The target is a WYL domain-containing protein from Brevibacillus laterosporus, possibly a single domain of a larger chain. The binder is a 116-residue nanobody.

Target sequence: MDWLINSEQNGKNLVPFVVELTRDGTRQAKSILDLVRVVEERCDGTGWIDTRIPRTEIPFYAELVWNLGMEAMAKEPQELISYVREKIKKMAEHYQ

Starting nanobody: QVQLVESGGGLVRTGGSLRLSCAASGSTSGIVNMKWYRQAPGLQREWIATIFYSGRVSYASSVEGRFTGSRENEETVYLYLNNLEPEDTAVYYCEVYDVYERVDYWGQGTQVTVSS

The site spans strands bearing the target's Leu14, Glu40, Trp48, Asp50 and Arg52, and loops bearing its Asp34, Arg37 and Glu57. Numbering is sequential along each chain and follows no antibody scheme. All structures and binding effects here are computed rather than measured, and may be mistaken. Each design mutates the incumbent, the best nanobody so far, and is compared with it.

Carrying Y53V in CDR2, the binder is predicted to form a much weaker interaction than the starting nanobody. Tyrosine and valine both rest against the target's Arg52, so the contacts do not explain the drop. The mutation is set aside.

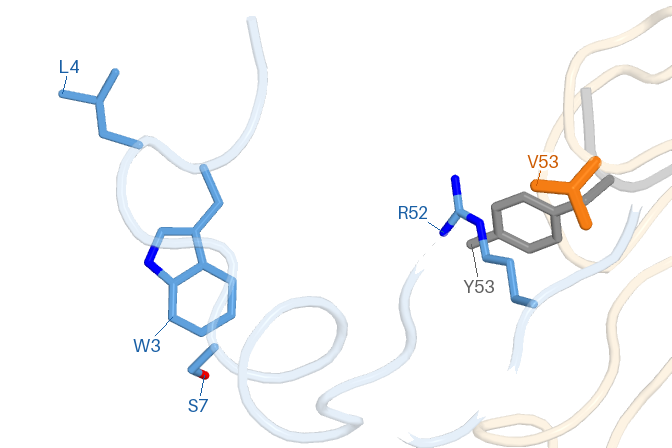
Y53V near the target's Ser7 and Arg52, with the old side chain gray, the new one orange and target residues blue. Dashes in these pictures mark polar contacts in a single prediction; the discussion ignores those that don't recur across predictions.

The combination of F52R and G55H in CDR2 with R102N in CDR3 is predicted to be highly unfavorable for binding. Originally, the binder's Phe52 lies against the target's Glu40, Trp48 and Asp50, while Gly55 has no lasting contact. Its Arg102 pairs with the target's Asp34 and Glu57 and touches Phe60. The mutant cannot be placed reliably on the target, and no single mutation can be blamed.

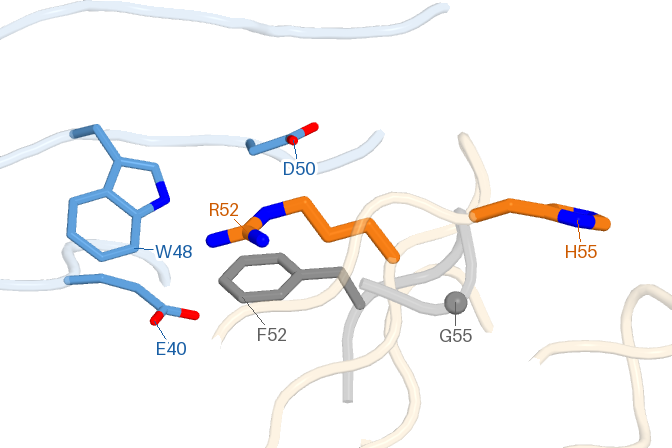
F52R and G55H with the target's Glu40, Trp48 and Asp50.

Incorporating F52Q alone is expected to reduce affinity. Glutamine trades the ring's packing for a hydrogen bond to the target's Glu40. Meanwhile the binder's Lys35 and Thr50 lose their bonds to Glu40, and its Asn33 lets go of the target's Asp50 backbone. The new amide may be displacing better partners.

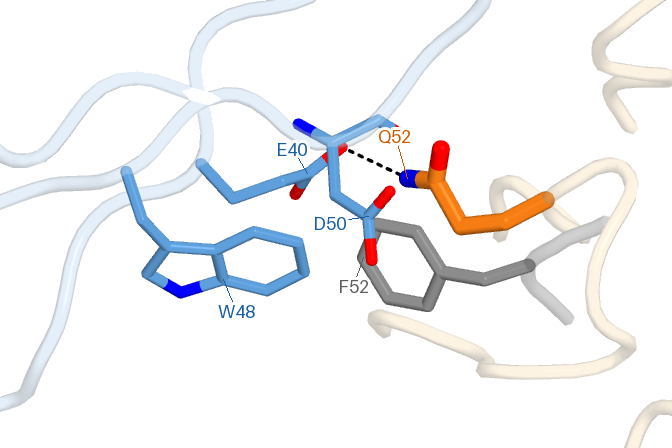
F52Q with the target's Glu40, Trp48 and Asp50.

The F52A variant probably binds better, by prediction, and becomes the incumbent. Alanine touches only the target's Asp50, but its neighbors gain: the binder's Ser54 hydrogen-bonds to Asp50, and its Arg56 forms a salt bridge with the target's Glu20, albeit close to the like-charged Arg42. Some contacts go, including the bridge from the binder's Lys35 to Glu40. A small side chain plausibly lets CDR2 settle in a way that phenylalanine and glutamine do not.

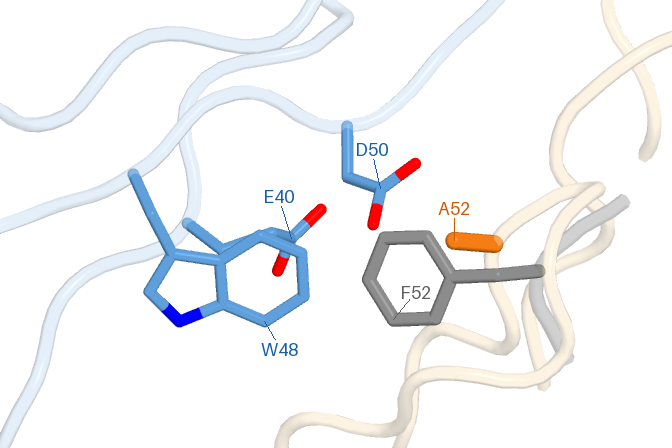
F52A with the target's Glu40, Trp48 and Asp50.

Changing CDR3 by D104W impairs predicted binding. Aspartate makes a salt bridge with the target's Arg37, whereas tryptophan only leans on it. Packing apparently does not repay the lost charge pair, and the aspartate stays.

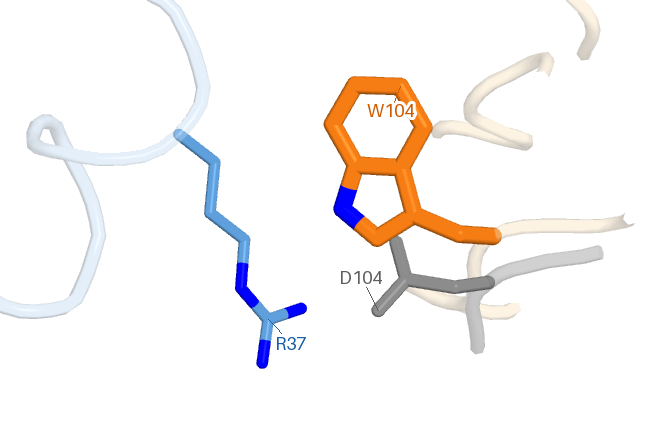
D104W with the target's Arg37.

With N33D, R56K and Y100N, one in each CDR, the modelled interaction is far weaker than the incumbent's. Before mutation, the binder's Asn33 bonds to the target's Asp50 backbone, Arg56 pairs with Glu20 and lies against Trp48 and Asp50, and Tyr100 covers Leu14. Afterwards no dependable pose emerges. Adding negative charge near Asp50 or stripping the cover from Leu14 could be costly, but the effects cannot be separated.

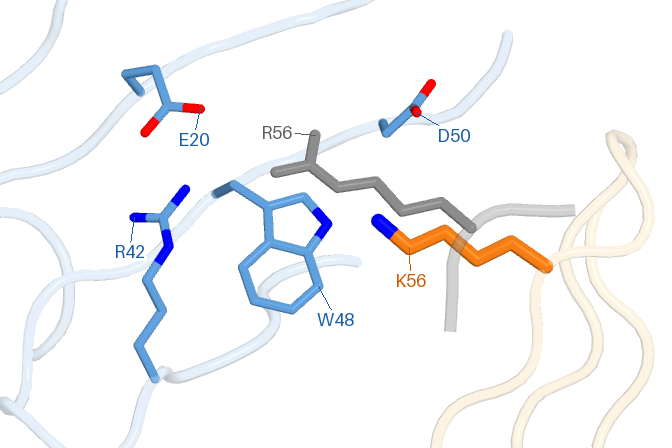
R56K with the target's Glu20, Arg42, Trp48 and Asp50.

K35S, in CDR1, is computed to be very unfavorable. Lysine reaches the backbone of the target's Arg37 with a hydrogen bond, while serine, probably too short, keeps no stable contact. The binder's Thr50 also loses its bond to the target's Glu40, and a new contact between framework Arg71 and the target's Trp3 does not compensate.

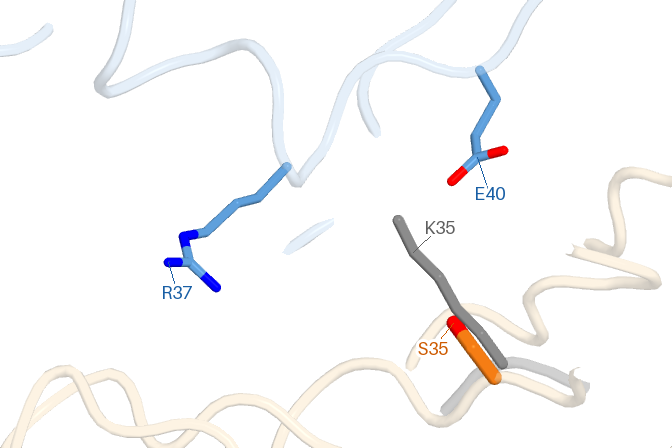
K35S with the target's Arg37 and Glu40.

Introducing S58Y in CDR2 is expected to cut affinity sharply. In the incumbent, serine hydrogen-bonds to the target's Glu40 and nestles against it and Trp48. Tyrosine keeps Trp48 but bonds to Asp50 instead. The binder's Thr50 comes away from Glu40, and its Lys35 swaps the Arg37 backbone for a salt bridge with Glu40. The bulky ring seems to disturb a closely fitted polar network.

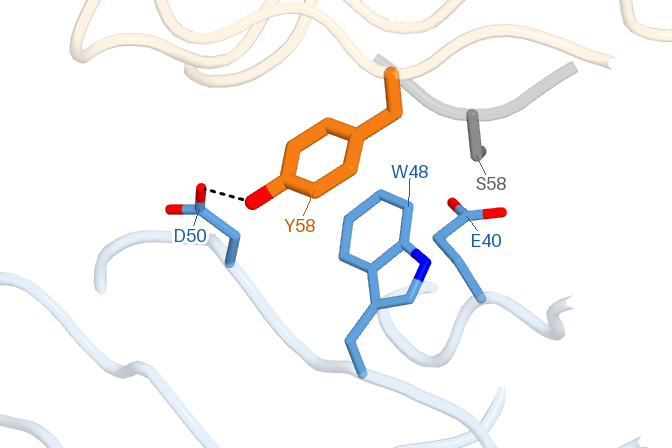
S58Y with the target's Glu40, Trp48 and Asp50.

The S29Y variant is predicted to bind worse. This CDR1 serine only grazes the target's Leu14, and tyrosine settles against Asn10 instead. No other contact is lost, so the cause is unclear.

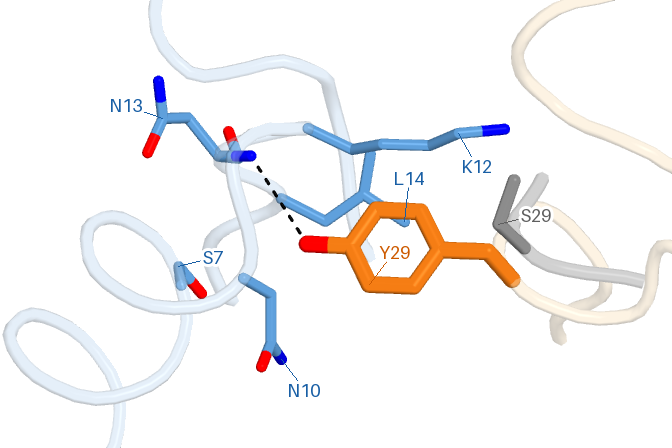
S29Y with the target's Asn10, Lys12 and Leu14.

When CDR2 is changed by S54R, a severe impairment of binding is predicted. Serine's hydrogen bond to the target's Asp50 gives way to salt bridges with Asp50 and Glu76. However, the binder's Asn33 loses its bond to the Asp50 backbone, and its Ser58 leaves the target's Trp48. Although the charge is complementary, the long side chain may push its neighbors out of place.

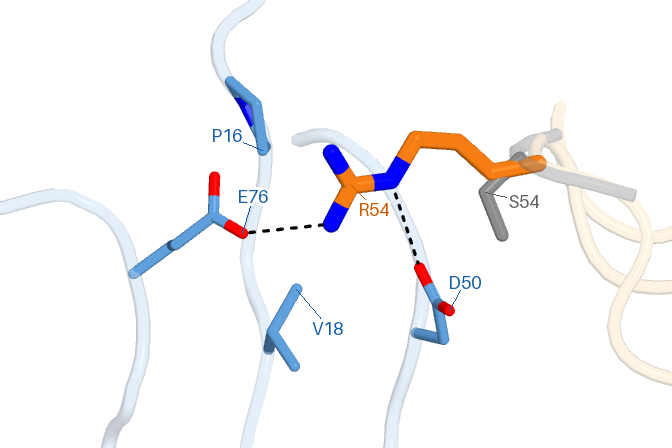
S54R with the target's Asp50 and Glu76.

Carrying T50W in CDR2, the binder is modelled to interact much more weakly than the incumbent. Threonine hydrogen-bonds to the target's Glu40, whereas tryptophan spreads over Val38, Glu40 and Trp48 without that bond. The binder's Lys35 also releases the target's Arg37 backbone, and its Arg56 stops packing against Asp50. A small hydroxyl residue appears to suit this spot better than a large ring.

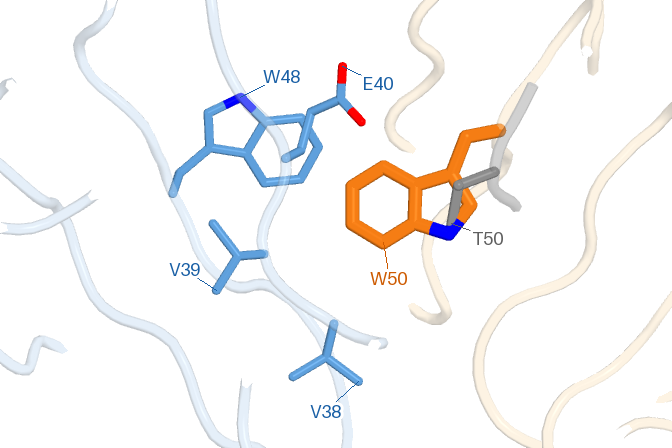
T50W with the target's Val38, Glu40 and Trp48.

R102K is favorable for predicted binding, and the design carrying it alongside F52A takes over as incumbent. Lysine preserves arginine's salt bridge with the target's Glu57. The gains are in CDR1, where the binder's Val32 and Asn33 now lie against the target's Thr51. The slimmer cation may let the nanobody seat slightly differently, though the local contact does not show why.

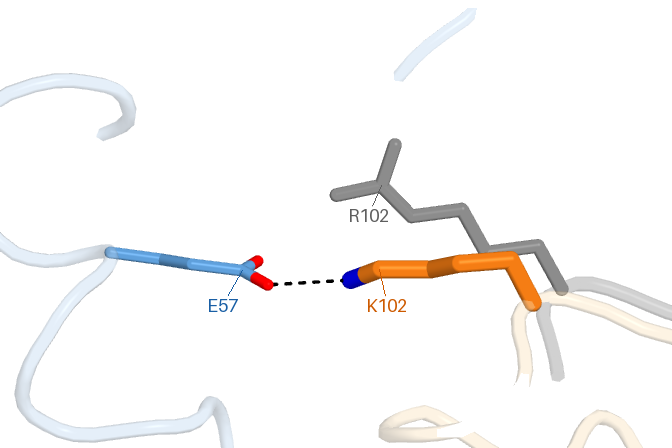
R102K with the target's Glu57.

Incorporating D104I should lower affinity, according to the prediction. Like tryptophan, isoleucine touches the target's Arg37 but cannot pair with its charge, which is the likely cost. The binder's Val32 and Asn33 also stop packing against the target's Thr51, although Asn33 gains a hydrogen bond to it. The incumbent is unchanged.

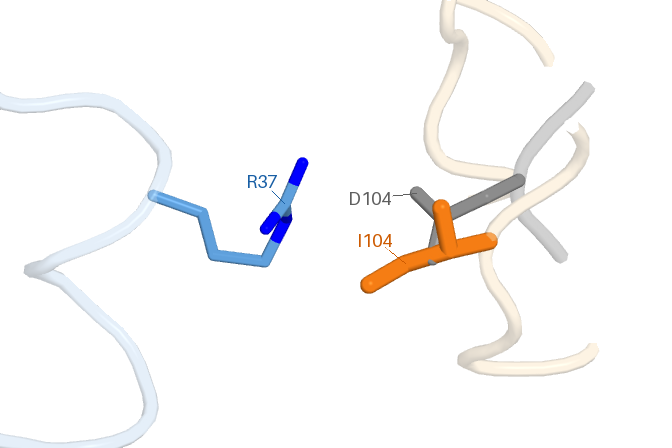
D104I with the target's Arg37.

The K35Q variant is expected to bind far worse. Glutamine only brushes the target's Arg37, without lysine's bond to the backbone, and the binder's Asn33 slips off the target's Thr51. Taken with the serine result, this suggests that the position needs lysine's reach, its charge, or both.

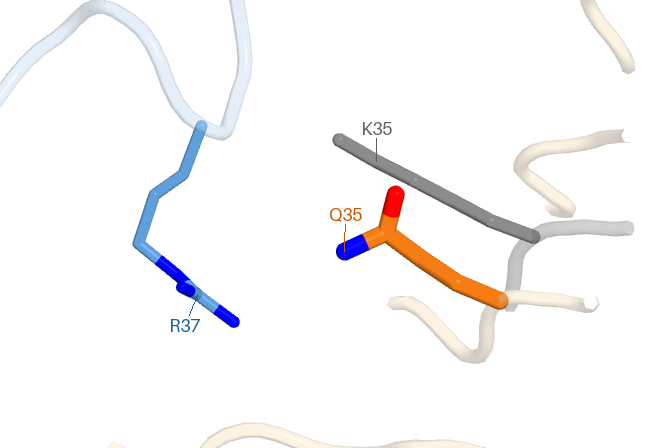
K35Q with the target's Arg37.

Changing the binder by S58L greatly impairs computed binding. Leucine still contacts the target's Glu40 and Trp48 but has no hydroxyl to offer Glu40. As with tyrosine here, the binder's Lys35 turns from the target's Arg37 backbone to Glu40. CDR1 also loses its packing on Thr51, and new CDR3 contacts with the target's Val38 and Tyr61 do not make up the difference. Both substitutions point to the value of serine's small size and its bond to Glu40.

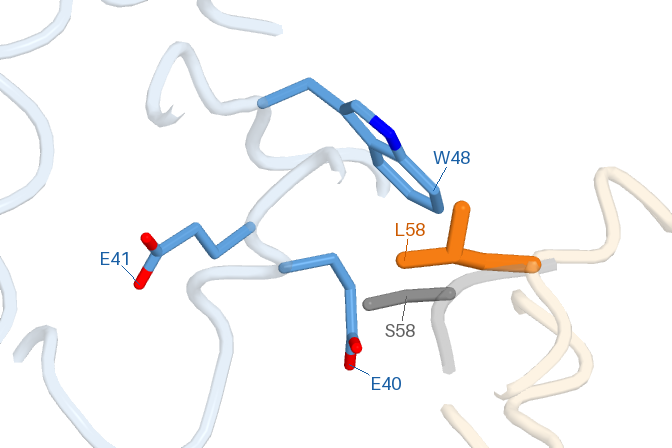
S58L with the target's Glu40 and Trp48.

With S54R, now on top of R102K, the predicted interaction is much weaker than the incumbent's. Arginine again replaces serine's hydrogen bond with bridges to the target's Asp50 and Glu76. This time the binder's Arg56 loses a salt bridge of its own to Asp50, and CDR1 its packing on the target's Thr51, despite a new bond from the binder's Tyr53 to the target's Arg52. In both backgrounds, arginine seems to gain at its neighbors' expense.

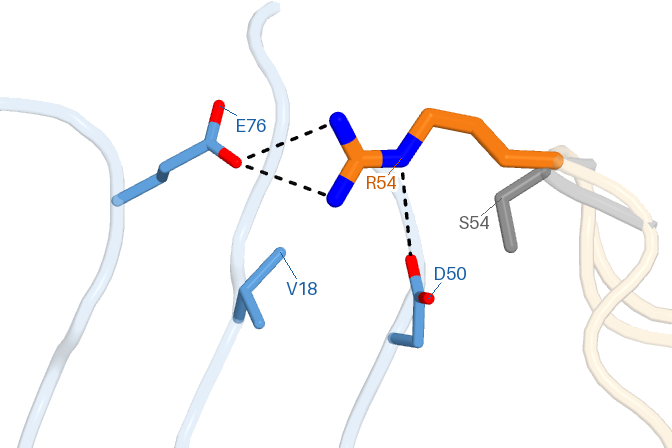
S54R with the target's Val18, Asp50 and Glu76.

Together, Y53V, Y100L and D104I are predicted to favor binding, and this design becomes the incumbent. The binder's Val53 keeps tyrosine's contact with the target's Arg52. Its Leu100 retains the packing against Leu14 and Pro54 and adds Lys12, while its Ile104 exchanges the Arg37 salt bridge for packing. Elsewhere, framework Glu74 pairs with the target's Arg52, the binder's Tyr97 meets Val38, and CDR1 trades packing on Thr51 for a hydrogen bond from Asn33. Y53V and D104I each fared worse alone, and Y100L is untested alone, so the gain belongs to the combination.

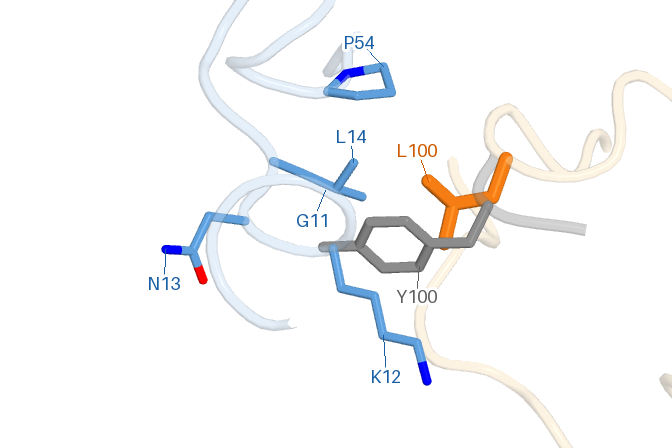
Y100L with the target's Lys12, Leu14 and Pro54.

This design, carrying F52A, Y53V, Y100L, R102K and D104I, is the best overall. It is predicted to bind far better than the starting nanobody, with a confidently modelled interface.

Final sequence: QVQLVESGGGLVRTGGSLRLSCAASGSTSGIVNMKWYRQAPGLQREWIATIAVSGRVSYASSVEGRFTGSRENEETVYLYLNNLEPEDTAVYYCEVYDVLEKVIYWGQGTQVTVSS

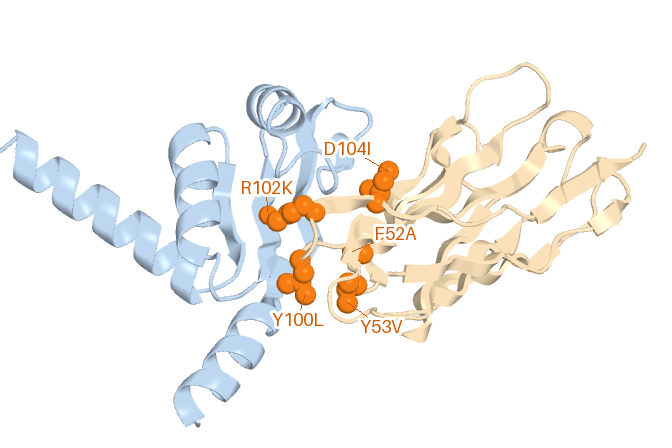
The final complex, with the target pale blue, the binder pale orange and side chains that differ from the start as orange spheres.

The predictions favor a compact polar face against the target's Glu40 and Asp50. On the binder, that means small hydroxyl residues at 50, 54 and 58, alanine at 52, and lysine at 35 reaching the target's Arg37 backbone. Asn33 and Arg56 complete this network in the best design, though neither is tested alone.

In CDR3, the predictions favor lysine at 102, facing the target's Asp34 and Glu57, while nonpolar residues at 99 and 100 cover its Leu14 and Pro54. Valine at 53 and isoleucine at 104 are supported only together with Leu100; otherwise tyrosine and aspartate fare better. The changes to avoid are larger side chains at binder positions 50, 54 and 58, glutamine at 52, tyrosine at 29 and shorter, neutral replacements for Lys35. Added packing or a new salt bridge is generally a poor trade when it costs the hydrogen bonds to the target's Arg37, Glu40 and Asp50.